The binder covers a largely nonpolar surface of its target, a histone deacetylase domain-containing protein from flowering plants (Mesangiospermae). The site combines an exposed strand edge with neighboring helices and loops, and the 64-residue minibinder meets it with a strand and two helices.

Target sequence: MRHILDEHGKIAYALVRPPGHHAQPGRADGYCFLNNGGLAAKLALDSGRTKVAVVDIDVHYGNGTAEGFYHTDSVLTISLHMKHGSWGPSHPQTGLVDEIGKGEDIGYNLNIPLPNGSGNAAYEYAMNELVVPAVEKFLPELMVFVVGQDSSAFDPNGRQCLTMDGYRKIGQIMRGMADRHCNGRILIVQEGGYHITYSAYCLHATLAGVLNLQAPLLDDPMAFYPDDEKHAMEAVDIMKKCFKESFPFLKDICHI

Starting binder: SDRIRMIVGGLSLEMTAEEFAEAIREFIRDDGPEAVARDQENSGETENEAAVRSVIQTVRRRRQ

Co-folded model of the target and the binder:
């Protein structure tokens, strides 16, 4: 955990057992809702960092990280998640576009609910059109990349369609931001991923992307035909307008 | 070349991008995903935990 906080290391991947293993559902303390990305950001601030960007692509909305930093301008929290939960309309829907932070720190939480069925093209578009410009304006000292393979096409708990190539591209984009803004400092933190074998393929592809490795290293075992993601692209364009209007620090970015 | 520190449970190892790539290729050639699935059933370890441990152990072995 502290390797990247030191001046010598730049890139780390951490898989720790989820904080909730010992704090089961039904507990009311906020500790049960922290994910490892939020803990990493807190540790960075406690160690003297002043600005941290957390980009979370686990298929489920990262409400614990957003809530933990909702009242601060020291952490930019960005979540790409499915628009509808896997459990249907009986569960509360949070992670809406208008959940942007509070008080003097409005504009430091960025929710990107993508339509169910969004895949490689939609995620790349959202990353390039929303995430990259926001991170460029924010100028973090550390990138925290929260990754879950439950956004992959085979995952039983998600409704998104990322494949290995999608995860690799996102990894490359995350690395590019770390190189441009953070002196190459990026911490990758593992979250969900429930498919018995495909999760490992997507994990390795993500890390290959972060390391700028030549593709292909591995053949994708999934046969998958391209789908039309135009609906997802249009949703991103609408969010872009909303963010420009709602986020004071974004209104001066020439691409938004 | 780029370096990455891989951390899982009590294991931590810094490796080059090339060492990572070779460990992944060995993982796939050795029926790694299917073997990990069988071990996960018996150990309570997640698929990704077992895969990361395998990568670390492969890099350590290759350095011998």
């Amino acid at each position: 955990m502290r390797h990247i906080l030191d001046e010598h290391g730049k890139i780390a991947y951490a898989l720790v057992r989820p904080p909730g293993h010992h704090a089961q559902p039904g507990r009311a303390d906020g500790y049960c809702f922290l994910n490892n990305g939020g803990l990493a950001a807190k540790l960075a601030l406690d160690s003297g960092r002043t600005k941290v960007a957390v980009v979370d692509i686990d298929v489920h909305y990262g409400n614990g990280t957003a809530e933990g930093f909702y009242h601060t301008d020291s952490v930019l929290t960005i979540s790409l998640h499915m628009k509808h939960g896997s459990w249907g309309p009986s569960h509360p829907q949070t992670g809406l576009v208008d959940e942007i932070g509070k008080g003097e720190d409005i504009g430091y939480n960025l929710n990107i609910p993508l339509p169910n069925g969004s895949g490689n093209a939609a995620y790349e578009y959202a990353m390039n059109e929303l995430v990259v410009p926001a991170v460029e304006k924010f100028l973090p000292e550390l990138m925290v990349f929260v990754v879950g393979q439950d956004s992959s096409a085979f995952d039983p708990n998600g409704r998104q369609c990322l494949t290995m190539d999608g995860y690799r591209k996102i990894g490359q984009i995350m690395r590019g931001m770390a190189d441009r803004h953070c002196n190459g400092r990026i911490l990758i933190v593992q979250e969900g991923g429930y498919h018995i074998t495909y999760s490992a393929y997507c994990l390795h592809a993500t890390l290959a992307g972060v390391l700028n490795l030549q593709a292909p290293l591995l053949d994708d075992p999934m046969a998958f035909y391209p789908d039309d993601e135009k609906h997802a692209m249009e949703a991103v364009d609408i969010m872009k307008k909303c963010f420009k209007e709602s986020f004071p620090f974004l209104k001066d970015i020439c691409h938004i | 070349s780029d370096r990455i520190r891989m951390i899982v449970g009590g294991l931590s190892l810094e490796m080059t991008a090339e060492e990572f790539a070779e460990a992944i290729r060995e993982f796939i050639r050795d029926d790694g995903p299917e073997a990990v699935a069988r071990d996960q059933e018996n150990s309570g370890e997640t698929e990704n935990e077992a895969a990361v441990r395998s990568v670390i152990q492969t890099v350590r072995r290759r350095r011998q």

All structures and outcomes in this ranked series of variants are computed predictions, not measurements. Each step alters the parent sequence, meaning the best design so far. Residues are the binder's unless marked as the target's.

Problem: Val52, in the second helix, rests on target Tyr13. What does Val52Gln do?

Solution: Predicted binding is reduced. The glutamine lies against target Leu15 and Leu203 instead, where its polar amide is probably a poor match.

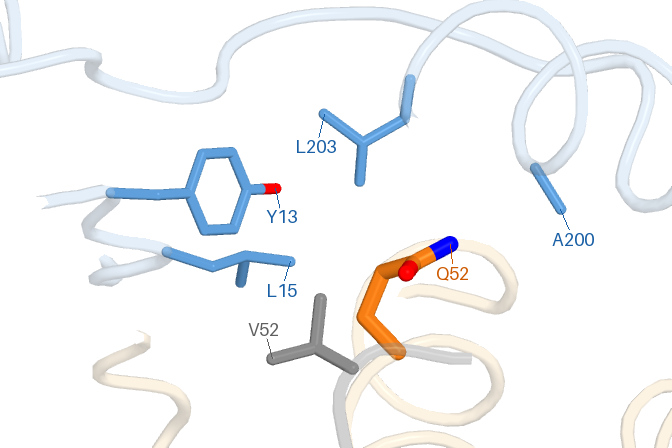
Val52Gln near target Tyr13, Leu15 and Leu203, with the old side chain gray, the new one orange and target residues blue. Here and below, any dashes link polar atoms that lie close in one sampled model; the text follows the consensus of the predictions, so the two can differ.

Problem: On the strand, Ile4 touches target Ile11 and Leu211, while Arg5 contacts target His3 and Ala12 and pairs its backbone with target Ile11 and Tyr13. Ala17, in the first helix, meets target Leu211. How do Ile4Phe, Arg5Leu and Ala17Asp fare together?

Solution: The variant is expected to be a much weaker binder and cannot be placed reliably. Crowding or a charge beside leucine could be responsible.

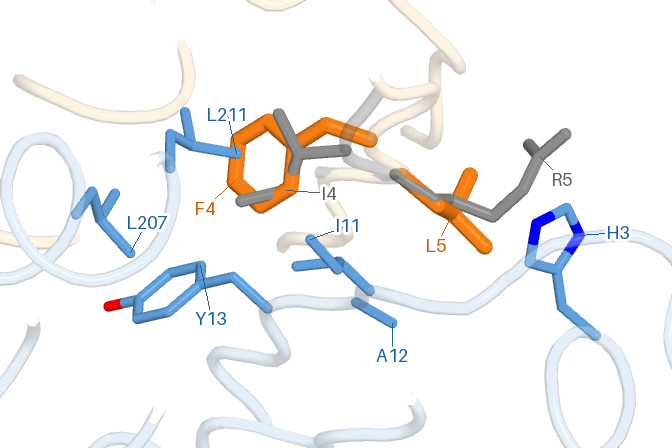
Arg5Leu and Ile4Phe near target His3, Ile11 and Leu211.

Problem: Phe20, in the first helix, lies against target His204, Leu207, Leu211 and Leu213. What follows from Phe20Gln?

Solution: Predicted binding is improved, and this becomes the parent sequence. Gln20 hydrogen-bonds to target His204, and the binder shifts, bringing Ile4 onto target Tyr13 and Leu207. A polar partner for the histidine may explain the gain.

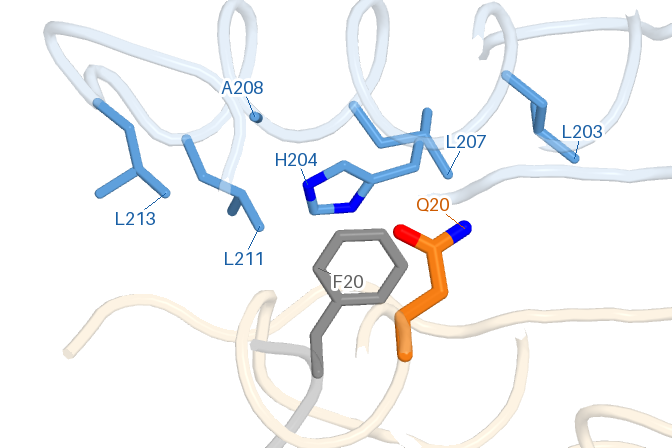
Phe20Gln near target His204, Leu207 and Leu211.

Problem: Ile7 pairs its backbone with target Tyr13 and Leu15 and touches target Ala14. Loop residue Thr46 has no lasting contact, while Glu49 touches target Leu15 and forms a salt bridge with target Arg17. What about Ile7Trp, Thr46Tyr and Glu49Tyr?

Solution: The set is predicted to be strongly deleterious. No dependable placement emerges, so added bulk and loss of the salt bridge are only possible causes.

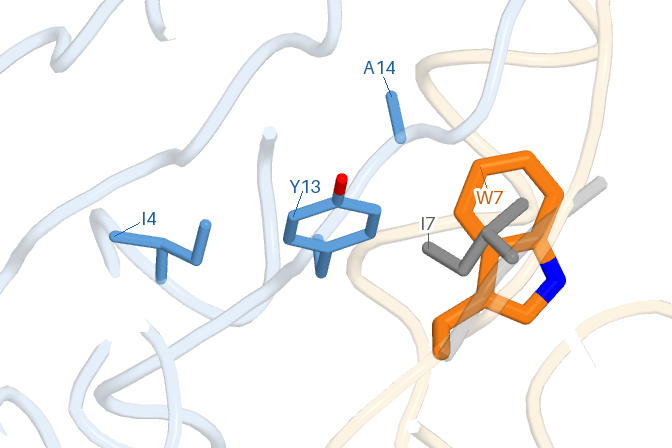
Ile7Trp near target Ile4, Tyr13 and Ala14.

Problem: Gly32, in the first helix, makes no consistent contact with the target. What does Gly32Met do?

Solution: Predicted binding is greatly reduced in this parent sequence. The binder's position becomes uncertain, leaving no contacts to explain why.

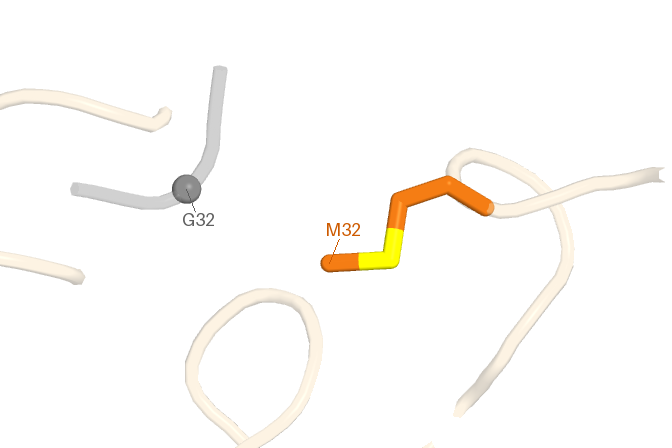
Gly32Met laid onto the parent's pose, with no target residue close enough to draw.

Problem: Val8, on the strand, touches target Leu15, and Ala21, in the first helix, touches target Leu217 and Leu218. How do Val8Arg and Ala21Gly fare?

Solution: A much weaker binder is expected, with no trustworthy placement. Arginine may suit the leucine poorly, and glycine may loosen the helix.

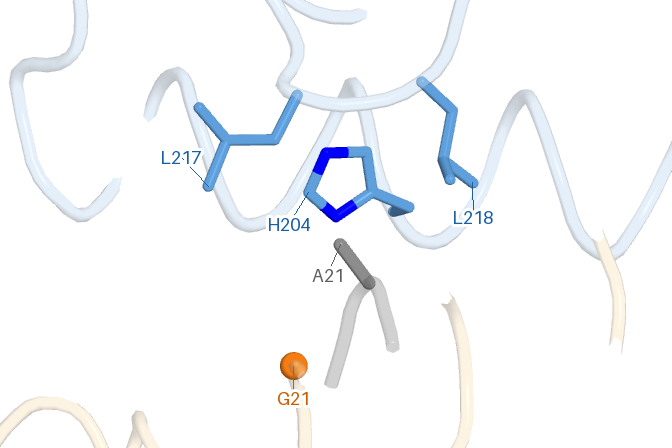
Ala21Gly laid onto the parent's pose, near target His204, Leu217 and Leu218.

Problem: Arg5 and Ile7 pair with the target's strand and touch its Ala12 and Ala14, respectively. What comes of Arg5Lys with Ile7Tyr?

Solution: The pair is predicted to be deleterious. Backbone pairing survives and Tyr7 also reaches target His3 and Ala12, so the contacts do not explain the loss.

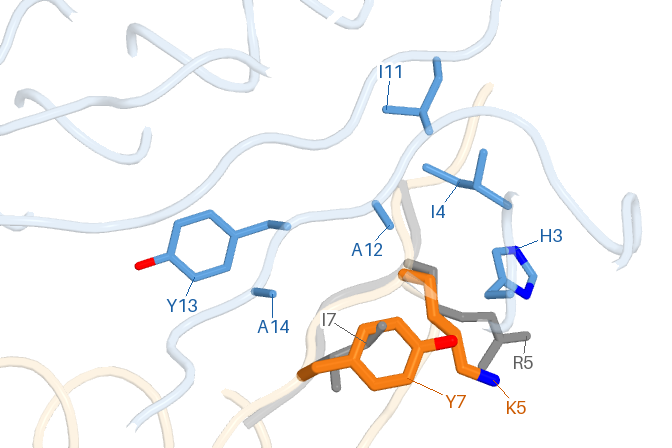
Ile7Tyr and Arg5Lys near target His3, Ala12 and Ala14.

Problem: Ala21 sits against target Leu217 and Leu218, and Thr46 has no regular partner. What do Ala21Val and Thr46His do?

Solution: Predicted binding is sharply reduced. Val21 additionally touches target His204, and His46 grazes target Gly193, Tyr194 and Ile196. Arg25 loses its hydrogen bond to the backbone of target Leu217, and Pro33 changes partners, suggesting an unfavorable adjustment of the first helix.

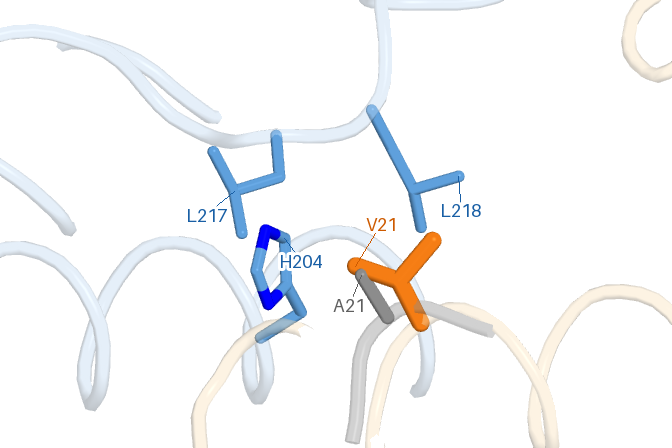
Ala21Val near target His204, Leu217 and Leu218.

Problem: Gln20 hydrogen-bonds to target His204, while Ala21 touches target Leu217 and Leu218. What about Gln20Phe with Ala21Asp?

Solution: This is expected to be a stronger binder, and both changes are carried forward. The binder shifts, with Asp21 taking over the hydrogen bond and touching target Leu213, while Phe20 meets target His204 and Leu207. Arg25 bonds to the backbone of target Pro216. The likely advantage is having aromatic packing and a histidine partner at once.

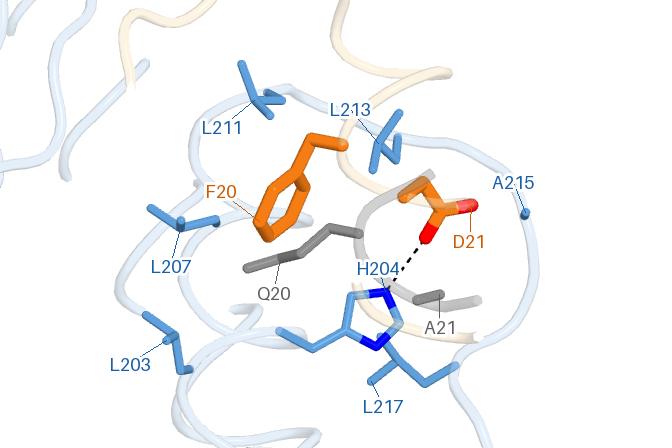
Gln20Phe and Ala21Asp near target His204, Leu207 and Leu213.

Problem: Asp2 forms a salt bridge with target Arg175, Phe27 brushes target Ala200, and loop residue Glu45 has no stable contact. How do Asp2Glu, Phe27Pro and Glu45Asp fare?

Solution: Predicted binding is reduced. Glu2 keeps the bridge and Asp45 adds another to target Arg17, but Pro27 loses contact. Proline may distort the first helix enough to outweigh the new charge pair.

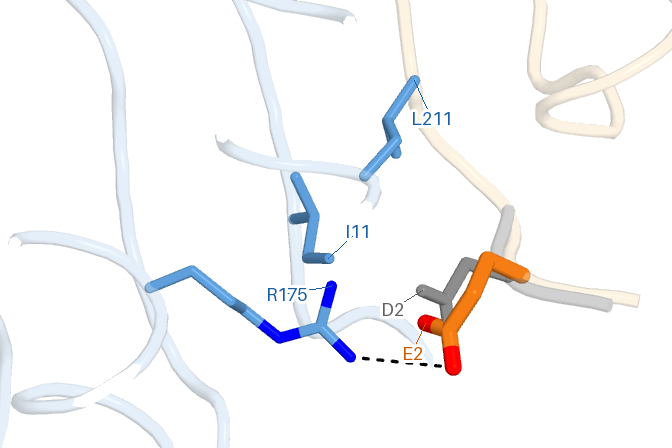
Asp2Glu near target Ile11, Arg175 and Leu211.

Problem: Gly32 and Asp39 lack steady partners. Glu47, in the second helix, lies on target Ile196, Thr197, Ser199 and Ala200, hydrogen-bonding to the backbone there. What follows from Gly32Met, Asp39Ile and Glu47Ile?

Solution: The combination is predicted to be beneficial and becomes the parent sequence. Met32 reaches target Thr197 and Tyr201, while Ile39, Ile47 and Val36 gather around target Ile196. Burying this patch plausibly repays the lost hydrogen bonds. Gly32Met alone fared badly in an earlier parent, so its effect seems to depend on context.

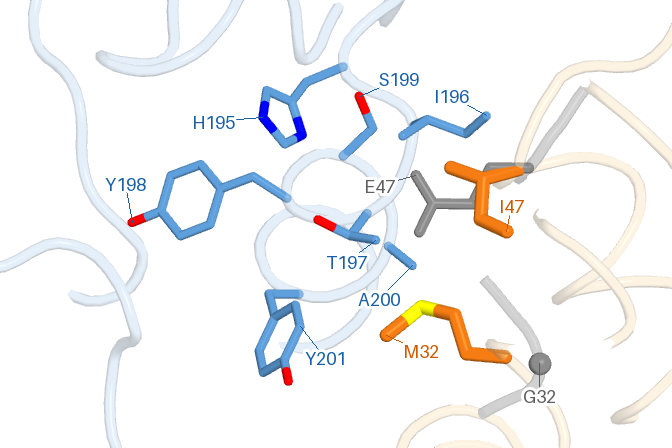
Glu47Ile and Gly32Met near target Ile196, Thr197 and Tyr201.

Problem: Ile24, in the first helix, touches target His204. What does Ile24Thr do?

Solution: Predicted binding is essentially unchanged, and the parent sequence stays. Threonine keeps the contact, perhaps because it is similarly branched.

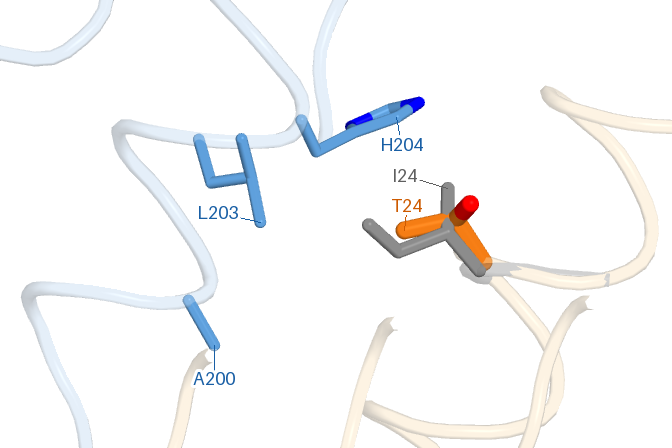
Ile24Thr near target Ala200, Leu203 and His204.

Problem: Ile28 fits against target Ala200, Tyr201 and Leu218, and Glu49 engages target Leu15 and Arg17. What comes of Ile28Tyr with Glu49Ala?

Solution: The variant is expected to be a far weaker binder. Tyr28 loses target Ala200, and Ala49 keeps the leucine contact without the salt bridge. The ring may fit poorly, though this step cannot separate the changes.

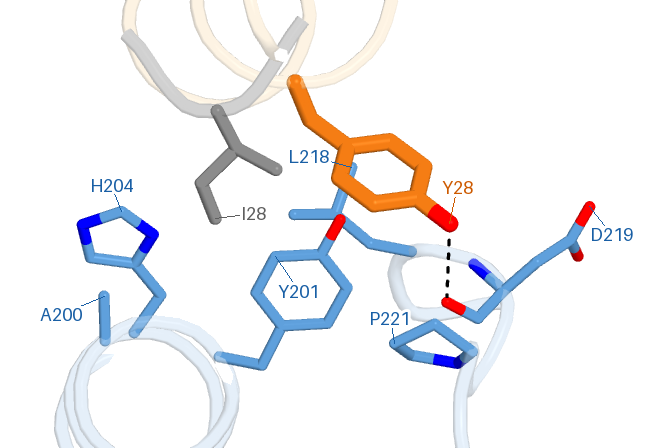
Ile28Tyr near target Ala200, Tyr201 and Leu218.

Problem: Asp2 pairs with target Arg175, Ala17 touches target Leu211 and Leu213, and Ile28 meets target Ala200, Tyr201 and Leu218. What about Asp2Gln, Ala17Phe and Ile28Trp?

Solution: Predicted binding is greatly reduced. Gln2 trades the salt bridge for hydrogen bonds, and both rings reach target His204. Ile4 and Phe20 lose target Leu211, suggesting that the added bulk displaces existing packing.

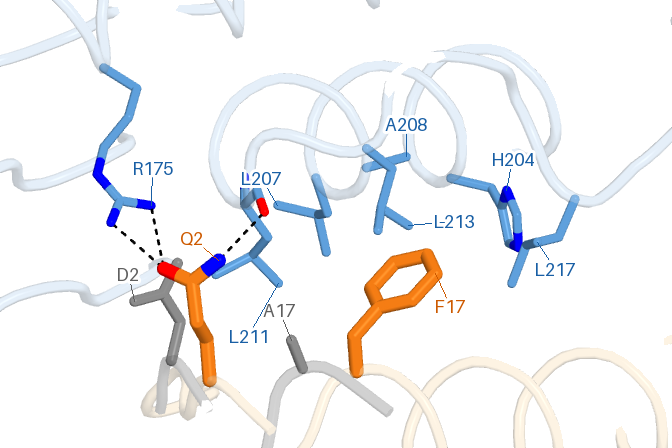
Ala17Phe and Asp2Gln near target Arg175, His204 and Leu211.

Problem: Ile24 touches target His204, and Glu49 contacts target Leu15 and Arg17. How do Ile24Leu and Glu49Val fare?

Solution: They are predicted to be neutral and are not kept. Leu24 retains the histidine contact and Val49 the leucine contact. The salt bridge therefore looks dispensable, which casts suspicion on Ile28Tyr in the earlier pair.

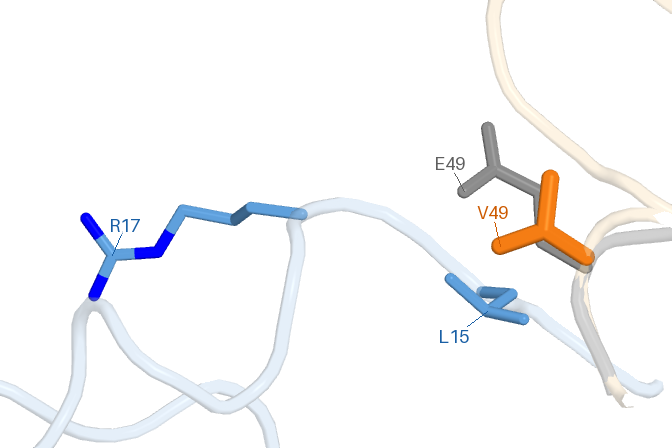
Glu49Val near target Leu15 and Arg17.

Problem: Ile47 rests on target Ile196, Ser199 and Ala200. What does Ile47Tyr do?

Solution: A weaker binder is expected. Tyr47 touches target His195 and Ile196, and Ile39 loses its contact with the latter. The ring probably disturbs the aliphatic cluster.

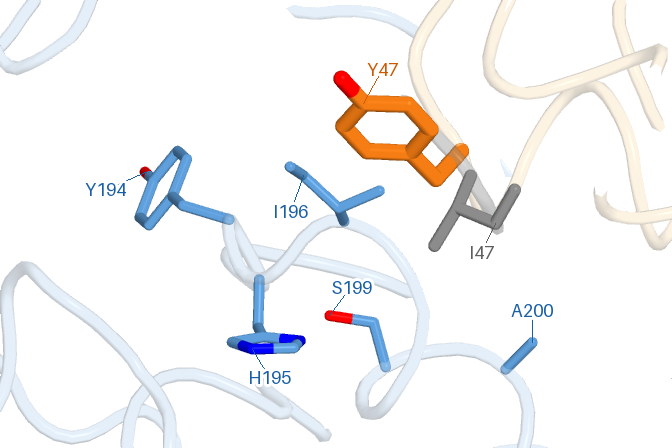
Ile47Tyr near target His195, Ile196 and Ala200.

Problem: Arg3 skims target Ile11 and Leu211. Arg25 touches target His204 and bonds to the backbone of target Pro216, while Asn48 hydrogen-bonds to target Gln149 and touches target Ser199 and Leu203. What follows from Arg3Val, Arg25Leu and Asn48His?

Solution: Predicted binding is about unchanged, so the parent sequence stands. Val3 stays peripheral, Leu25 lies on target His204 and Leu218, and His48 hydrogen-bonds to target Gln149 and Gln190. Ile47 loses some packing, so gains and losses may cancel.

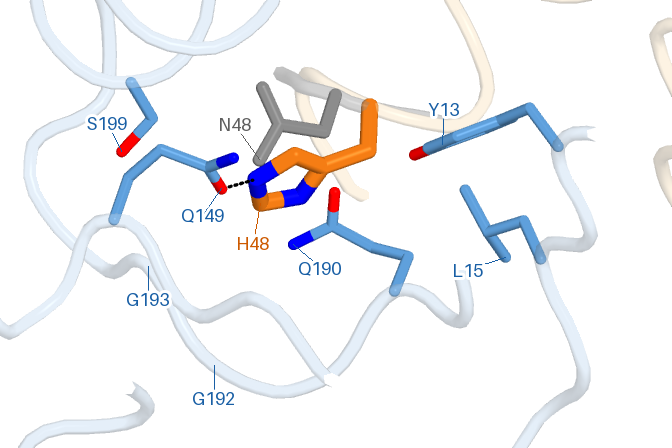
Asn48His near target Leu15, Gln149 and Gln190.

Problem: Ile4 touches target Ile11, Ala12, Leu207 and Leu211, Met6 meets target Tyr13 and Leu207, and Ile39 meets target Ile196. What do Ile4Tyr, Met6Trp and Ile39Tyr do?

Solution: Together they are predicted to be strongly deleterious. Trp6 keeps its partners and Tyr39 adds a hydrogen bond to the backbone of target Tyr194, but Tyr4 loses target Ala12 and Leu207, and the Asp2 salt bridge breaks. The strand may sit poorly with such large rings.

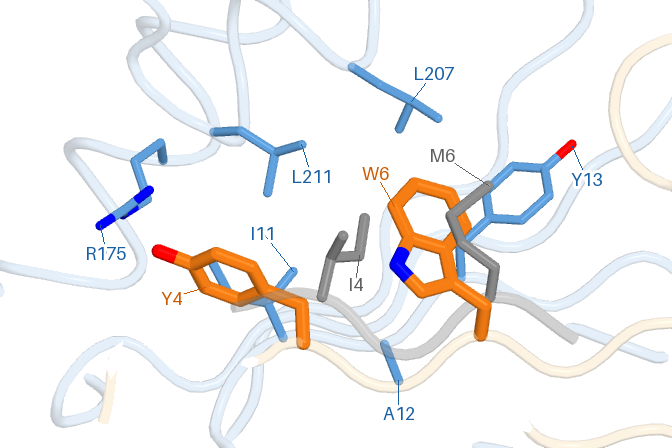
Ile4Tyr and Met6Trp near target Ile11, Tyr13 and Leu207.

The best design overall carries Ala21Asp, Gly32Met, Asp39Ile and Glu47Ile, with Phe20 restored. It is expected to be a much stronger binder than the start, and its interface is modelled with confidence.

Final binder: SDRIRMIVGGLSLEMTAEEFDEAIREFIRDDMPEAVARIQENSGETINEAAVRSVIQTVRRRRQ

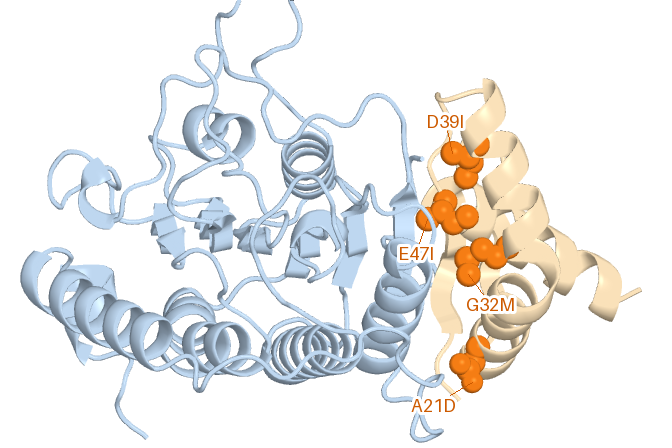
The final complex, with the target pale blue, the binder pale orange and side chains that differ from the start as orange spheres.

The predictions favor a binder strand that pairs with target Ile11, Tyr13 and Leu15 through the backbone of positions 5 and 7, with moderate nonpolar side chains at 4, 6, 7 and 8. In the first helix, they favor Phe20 against the target's leucines together with a hydrogen-bond partner for target His204, here Asp21, alongside a small residue at 17 and isoleucine at 28. Met32, Ile39 and Ile47 are favored as a group over the target surface from Ile196 to Tyr201. At the polar contacts, the best design keeps an acid at 2 for target Arg175 and a hydrogen-bonding residue at 48 for target Gln149.

Positions 3, 24, 25, 48 and 49 appear to allow some variation. The predictions discourage glutamine at 52, tyrosine at 47 and, on the evidence of combined changes only, proline at 27 and aromatic rings on the strand or at 17 and 28.